Side-chain replacements in an antibody Fv against isomaltosyltransferase

The starting design is an antibody Fv modelled against a loop-rich surface of isomaltosyltransferase (CtsY) from Sporosarcina globispora. All structures and binding effects described here are computed, not measured.

Target sequence, possibly one domain of the enzyme: VEYEAEFGVQSGVSTNTNHAGYTGTGFVDGFETLGDNVAFDVSVKAAGTYTMKVRYSSGAGNGSRAIYVNNTKVTDLALPQTTSWDTWGTATFSVSLSTGLNTVKVSYDGTSSLGINFDNIAIV

Starting design: VH: QVQLQESGPGLVKPSETLSLTCTVSGFSITSYEVHWVRQAPGKGLEWLGVIWRSGQTDYNTPFTSRLTISVDTSKNQFSLKLSSVTAADTAVYYCARQSLGLSYGPFDYWGQGTLVTVSS VL: EIVLTQSPDFQSVTPKEKVTITCRASQSIGSDLHWYQQKPDQSPKLLIKRASQSISGIPSRFSGSGSGTDFTLTINSLEAEDAATYYCHQSFRRPLTFGQGTKLEIK

Co-folded model of the target and the binder:
């Protein structure tokens, strides 16, 4: 299941369309103040380990974003550089989710100062 | 205190290479992007280009064959070389830091600028 | 290439008056439009980012509005020190471009 960043709950960030190849109607940029984030309500039928895929662009170099599940930080996810700002990459990690609703956040915690264009997440 | 300072020869002969250096302090050269912008006397601002941390460059179209932008992280310096100059390249040259958060963004700090005159 | 057209090119203004400068983009640029002030023999100074966002250290009399193709910089009560040239700048798509500038002088 894919969750588009522009349809998440945005705090301190905004939707943009100035690079092609995004899914949906746009992507999110403007992560510049500590605590800026996008949050998603992710519902799963069974508790367990899921694969999370984060679709992003990082044309200036390597970046990272903090991932929170139910208000607990679970990782600083590496977002390796993309060939350019006009290309998209996917970062993948394992996440533990509870039965039913989980709040998943992609957040700027100040562990990376690099801008990232954030397109979507997928839970598989 | 973020600072950027352009330096280089103020006079360059036609057909030669204009070479400038931008020395930066007060921020991590590996975390921010620095652009080059110029302004011909009495004229407006013209974006020249940027070098990304990846080593990739983006140059304004008229300059793609003549412009080289590079970085020396050990010296906290960005460099600009513009080959085959003519009188039309006479301008004040600025380096400017892009603010974080966007792929391309506003320039929040600028150097003082350095005038380069192309003349025999 | 995205062309930014400012209006007016030049304006002679009286202190304390409200001044409005416009910038029109040749295609939609969302909110990726920024405003700079440049005084004679000085480098540009960022006034407003992303159409309307304030910059620390910039007087509150400066404000910006707009999105898409039409943008406005407003000086709500002009002061003599505001005599300068003002530029809009788009960062939506390379090549990055600037408007031609608007020069304000004091009457």
């Amino acid at each position: 299941v894919e969750y588009e960043a522009e349809f998440g709950v945005q705090s301190g960030v905004s939707t943009n369309t100035n690079h092609a190849g995004y899914t949906g109607t746009g992507f999110v940029d403007g992560f510049e103040t500590l605590g800026d984030n996008v949050a998603f309500d992710v519902s799963v039928k069974a508790a367990g380990t899921y694969t999370m895929k984060v679709r992003y662009s990082s044309g200036a170099g390597n970046g990272s974003r903090a991932i929170y599940v139910n208000n607990t930080k679970v990782t600083d996810l590496a977002l390796p550089q993309t060939t350019s700002w006009d290309t998209w990459g996917t970062a993948t990690f394992s996440v533990s989710l509870s039965t039913g609703l989980n709040t998943v956040k992609v957040s700027y915690d100040g562990t990376s100062s690099l801008g990232i264009n954030f397109d979507n997440i997928a839970i598989v | 205190q973020v600072q950027l300072q352009e330096s280089g020869p103020g006079l360059v002969k036609p057909s030669e290479t204009l070479s400038l250096t931008c020395t930066v302090s007060g921020f991590s050269i590996t975390s921010y992007e620095v652009h080059w912008v110029r302004q011909a006397p009495g004229k407006g601002l013209e974006w020249l280009g940027v070098i990304w941390r990846s080593g990739q460059t983006d140059y304004n179209t008229p300059f793609t064959s003549r412009l080289t932008i590079s970085v020396d992280t050990s010296k906290n310096q960005f460099s600009l070389k513009l080959s085959s100059v003519t009188a039309a390249d006479t301008a004040v040259y600025y380096c400017a830091r892009q603010s974080l958060g966007l792929s391309y963004g506003p320039f929040d700090y600028w150097g003082q600028g350095t005038l380069v005159t192309v003349s025999s | 290439e995205i062309v930014l057209t400012q209006s007016p090119d030049f304006q002679s203004v009286t202190p304390k008056e409200k001044v409005t400068i416009t910038c029109r983009a040749s295609q939609s640029i969302g909110s990726d439009l920024h405003w700079y002030q440049q005084k004679p023999d000085q480098s540009p100074k960022l006034l407003i980012k992303r159409a309307s966002q304030s910059i620390s250290g910039i007087p509150s009399r400066f404000s910006g509005s707009g999105s898409g193709t039409d943008f406005t910089l407003t000086i709500n009560s002009l002061e003599a020190e505001d005599a300068a040239t003002y530029y809009c700048h788009q960062s939506f798509r390379r090549p990055l471009t600037f408007g031609q500038g608007t020069k304000l002088e004091i009457k």

Numbering is sequential along each chain. Binder residues are marked VH or VL, and unmarked residues belong to the target.

In CDR-H2, VH Trp52 rests against Ala60 and Trp85, while VH Arg53 and VH Ser54 make main-chain hydrogen bonds to Ala60. CDR-H3 meets His19, Asp29, Gly30 and Trp85. VL Asp32 bonds to Asn16, VL Phe92 covers Thr17 and Asn18, and VL Lys49 and VL Arg50 form salt bridges with Glu32 and Asp29, respectively. Each variant is built on, and compared with, the best design so far, called the working design.

1. The first variant combines VH L102M with VL D32H. VH Leu102 lies against Asp29, and VL Asp32 hydrogen-bonds to Asn16. The pair is predicted to weaken affinity and is dropped. The methionine only grazes Asn16 and Asp29, while the histidine keeps the Asn16 bond and touches Asn18. The salt bridge from VL Lys49 to Glu32 disappears, which may add to the cost of looser packing.

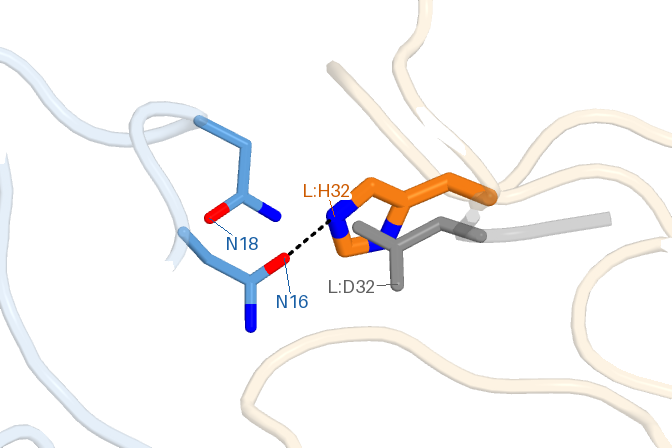
VL D32H beside target Asn16 and Asn18, with the old side chain gray, the new one orange and target residues blue. These views use one predicted model apiece and draw its polar contacts as dashes; the discussion ignores those that don't recur across predictions.

2. VH L102H/S103F replaces the leucine on Asp29 and a serine that bonds to His19 while nestling against His19 and Trp85. This variant shows greatly reduced binding in the prediction and is set aside. The Fv cannot be placed reliably, so there are no new contacts to interpret. Phenylalanine may be too large for the serine's niche, though the histidine could also contribute.

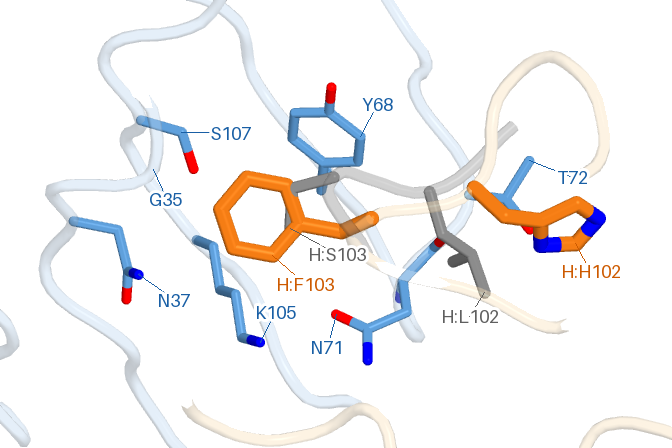
VH L102H/S103F, with the old binder laid onto the new pose, near target Asn37, Tyr68, Asn71 and Lys105.

3. VL F92T/R93T alters CDR-L3, where the phenylalanine covers Thr17 and Asn18 and the arginine brushes Asn18. It leaves the Fv an about equally good predicted binder and is not adopted. VL Thr92 retains the backbone hydrogen bond to Asn18 without the ring's packing, and VL Thr93 makes no lasting contact. Gains elsewhere, including VH Leu100 against Glu32 and VH Tyr104 against Trp85, may offset the loss.

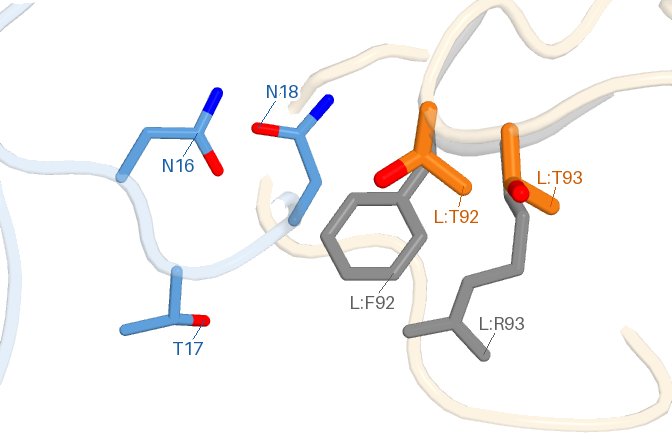
VL F92T/R93T with target Asn16, Thr17 and Asn18.

4. VH L102Y with VL F92Y puts tyrosines in place of the leucine on Asp29 and the phenylalanine on Thr17 and Asn18. Versus the working design, the predicted advantage goes to the variant, and both replacements are carried forward. VH Tyr102 spreads across Asp29, Gly30 and Glu32 and hydrogen-bonds to Glu32, while VL Tyr92 adds a bond to Thr17. A ring tipped with a hydroxyl plausibly suits these polar patches, but the two contributions cannot be separated.

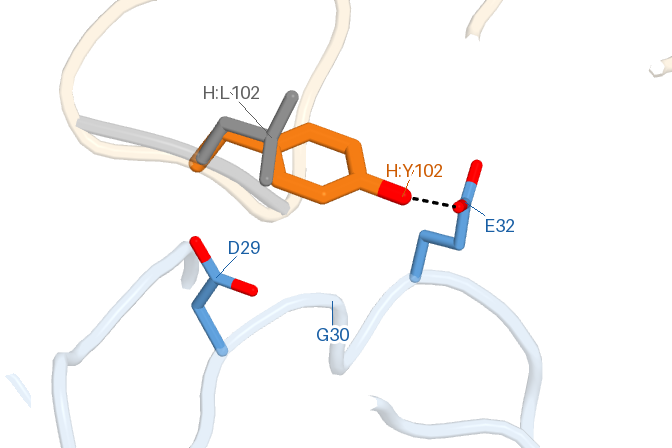
VH L102Y with target Asp29, Gly30 and Glu32.

5. VH E33S/S103F changes a CDR-H1 glutamate that just reaches Ala60, together with the serine beside His19 and Trp85. From what the model says, the pair likely diminishes binding severely, so it is discarded. No dependable bound arrangement emerges. Both variants containing VH Phe103 behave this way, which suggests crowding and loss of the His19 bond, although that replacement is never tested alone.

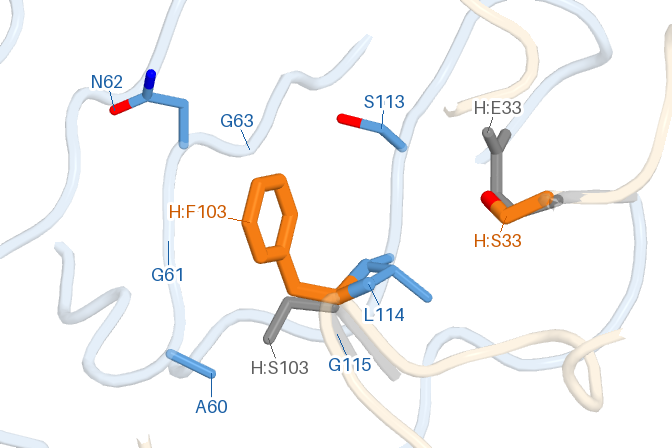
VH E33S/S103F, with the old binder laid onto the new pose, near target Ala60, Gly61, Asn62 and Leu114.

6. VL S91H/Y92Q replaces a serine that skims Asn18 and the tyrosine bonded to Thr17 and Asn18. Against the target, this variant is predicted to perform far worse than the working design, which stays. Yet the glutamine reproduces the tyrosine's contacts, and the histidine adds a backbone bond to Asn18. Farther away, VH Arg53 trades packing against Ala60 for Leu114. These contacts do not explain so large a drop.

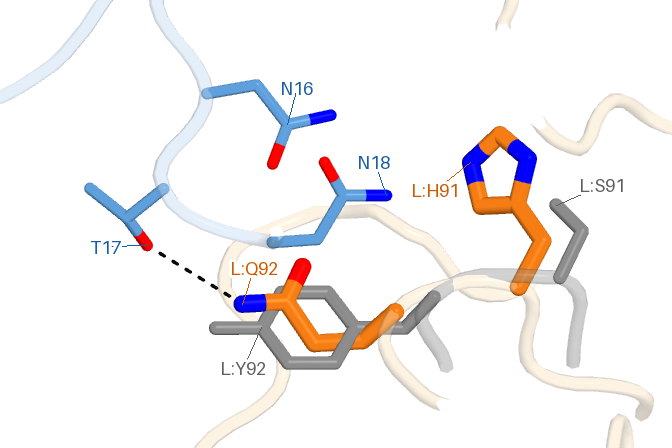
VL S91H/Y92Q with target Asn16, Thr17 and Asn18.

7. VH E33D/R53T shortens the glutamate at the edge of Ala60 and the arginine that lies over Ala60 and Gly61. The pair improves computed affinity and joins the working design. VH Asp33 remains peripheral, whereas VH Thr53 keeps the main-chain bond to Ala60 and adds a side-chain bond to its backbone. VH Ser54 and VH Gln56 both gain bonds to Gln81. CDR-H2 probably seats more snugly, though either replacement could be responsible.

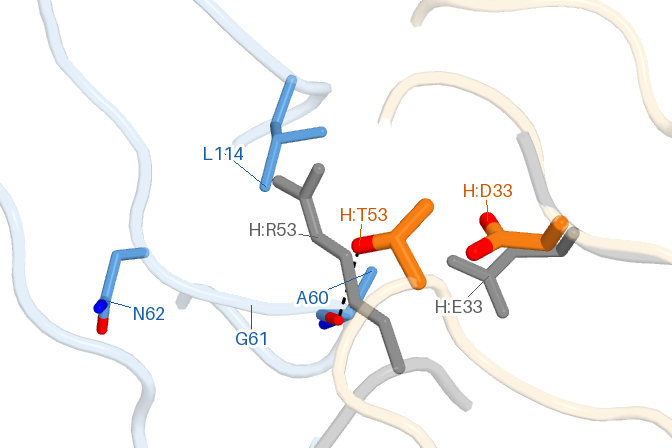
VH E33D/R53T with target Ala60, Gly61, Asn62 and Leu114.

8. VH S99Y enlarges a CDR-H3 serine that has no persistent contact with the target. The variant shows essentially unchanged predicted binding, so serine stays. The tyrosine lies against Glu32 and hydrogen-bonds to it, VH Leu100 reaches Leu114, and VH Tyr102 gains packing against Glu32. The cost of stripping water from a carboxylate may cancel the benefit of these contacts.

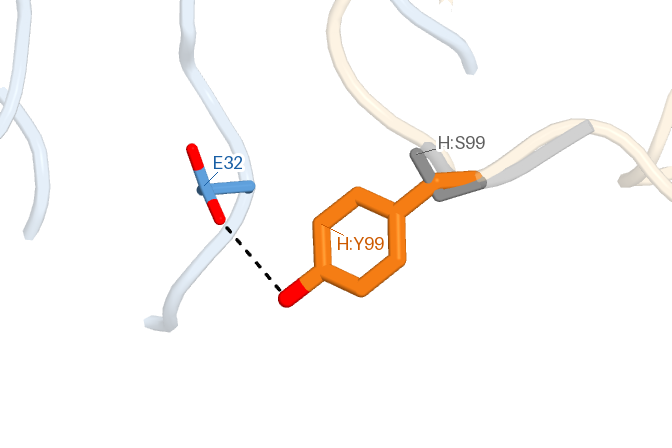
VH S99Y with target Glu32.

9. VH W52M exchanges the indole resting on Ala60 and Trp85 for a flexible chain. In the model this probably leaves the Fv a weaker binder, and tryptophan is retained. Methionine touches Ala60 but misses Trp85. The main-chain bond from VH Thr53 to Ala60 and the bond from VH Tyr102 to Glu32 also vanish, suggesting that the rigid ring helps position other parts of the interface.

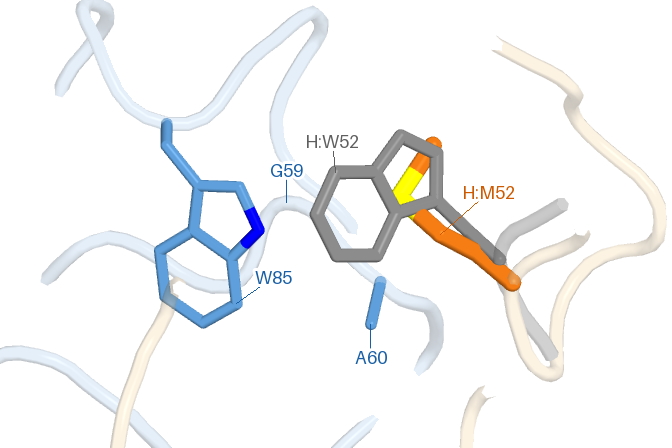
VH W52M with target Gly59, Ala60 and Trp85.

10. VH S99W returns to the serine that lacks a steady target partner. Compared with the working design, the variant has the advantage in predicted binding and takes its place. The tryptophan hydrogen-bonds to Glu32, while VH Leu100 settles against Leu114 and VH Tyr102 against Glu32. Tyrosine makes much the same contacts without a gain, so contacts alone do not explain the difference. The indole may simply fit this space better.

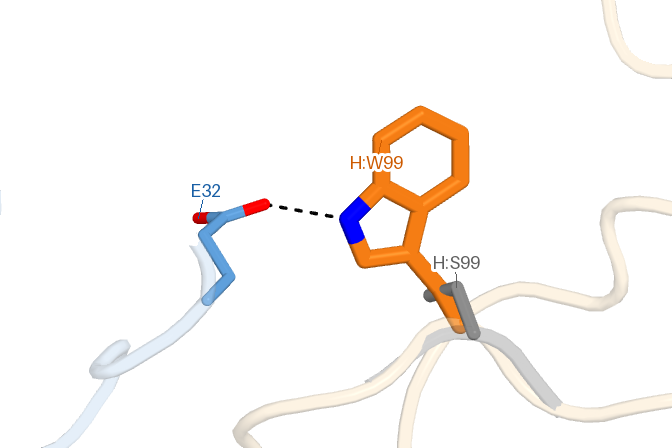
VH S99W with target Glu32.

11. VH Q56N trims a CDR-H2 glutamine that now only brushes Gln81. According to the model, it likely has no effect on binding, and glutamine is kept. Asparagine touches Gln81 just as lightly, so the length of this amide seems to matter little.

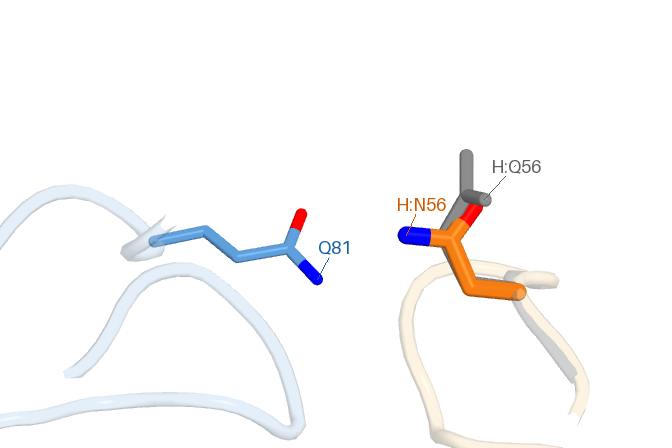
VH Q56N with target Gln81.

12. VH T53Q replaces the threonine that holds the Ala60 backbone through both its main chain and its hydroxyl. The variant is expected to perform worse against the target than the working design and is dropped. Glutamine leans on Leu114 and makes neither bond. VH Ser54 also loses a bond to Ala60, and VH Leu100 leaves Leu114. A short hydroxyl side chain appears better matched to this exposed target backbone.

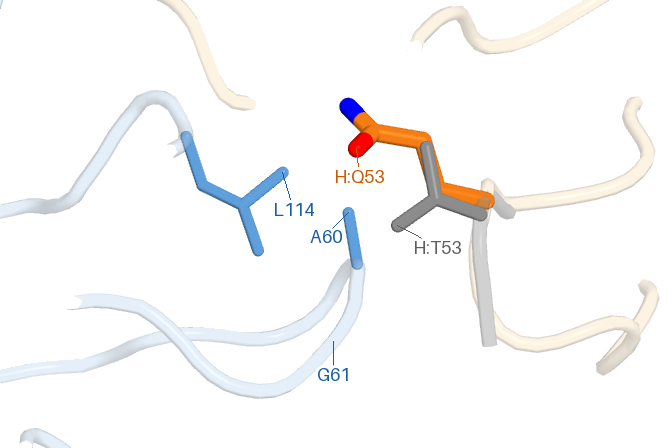
VH T53Q with target Ala60, Gly61 and Leu114.

13. VH Y102D removes the ring that spans Asp29, Gly30 and Glu32 and bonds to Glu32. It sharply weakens predicted affinity, so tyrosine stays. The model finds no trustworthy placement for the Fv. A likely reason is that aspartate gives up the broad packing while bringing a negative charge close to two target carboxylates.

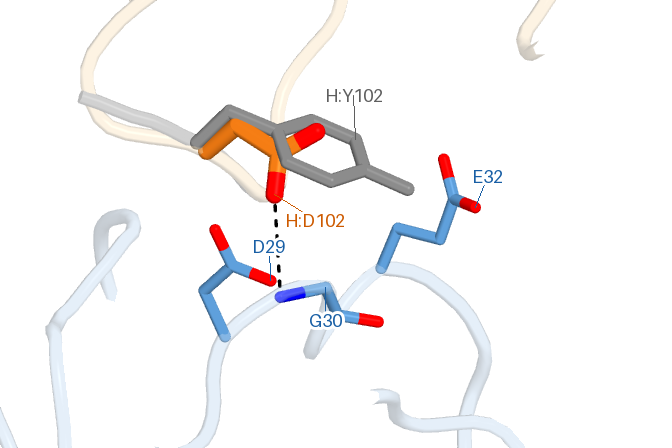
VH Y102D with target Asp29, Gly30 and Glu32.

14. VH L100Y with VL R93S changes the leucine against Leu114 and the arginine that grazes Asn18. The variant shows slightly improved computed binding, and both replacements are kept. VH Tyr100 contacts Glu32, Tyr108 and Leu114, hydrogen-bonding to Tyr108 and the Leu114 backbone, while VL Ser93 has no steady partner. VH Gly101 loses its main-chain bond to Gly30, which may limit the gain. Neither replacement can be credited alone.

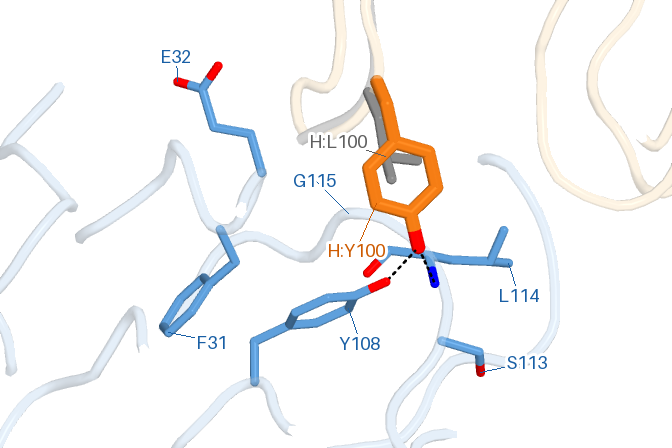
VH L100Y among target Phe31, Glu32, Tyr108 and Leu114.

Variant 14 is the best design overall and is predicted to bind far better than the start. It carries VH E33D/R53T/S99W/L100Y/L102Y and VL F92Y/R93S.

Final design: VH: QVQLQESGPGLVKPSETLSLTCTVSGFSITSYDVHWVRQAPGKGLEWLGVIWTSGQTDYNTPFTSRLTISVDTSKNQFSLKLSSVTAADTAVYYCARQWYGYSYGPFDYWGQGTLVTVSS VL: EIVLTQSPDFQSVTPKEKVTITCRASQSIGSDLHWYQQKPDQSPKLLIKRASQSISGIPSRFSGSGSGTDFTLTINSLEAEDAATYYCHQSYSRPLTFGQGTKLEIK

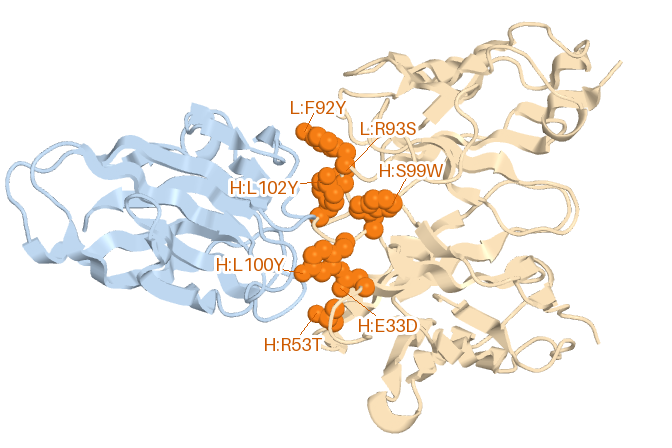
The whole final complex, with the target pale blue, the binder pale orange and side chains that differ from the start as orange spheres.

For this target, the predictions favor aromatic hydrogen-bond donors in CDR-H3 around acidic Asp29 and Glu32: tryptophan at VH 99, tyrosine at VH 102 and, more tentatively, tyrosine at VH 100. They favor a small serine at VH 103, beside His19 and Trp85. In CDR-H2, they favor threonine at VH 53, which joins VH Ser54 in holding the Ala60 backbone, and probably tryptophan at VH 52 to reach Trp85.

VL supplies polar contacts, with VL Asp32 on Asn16, VL Lys49 on Glu32, VL Arg50 on Ser14 and VL Tyr92 on Thr17 and Asn18. VH 56 and VL 93 appear tolerant of the polar replacements tried. The predictions argue against aspartate at VH 102 and glutamine at VH 53 and, on evidence from paired replacements only, against a bulky ring at VH 103 and the combination VL S91H/Y92Q.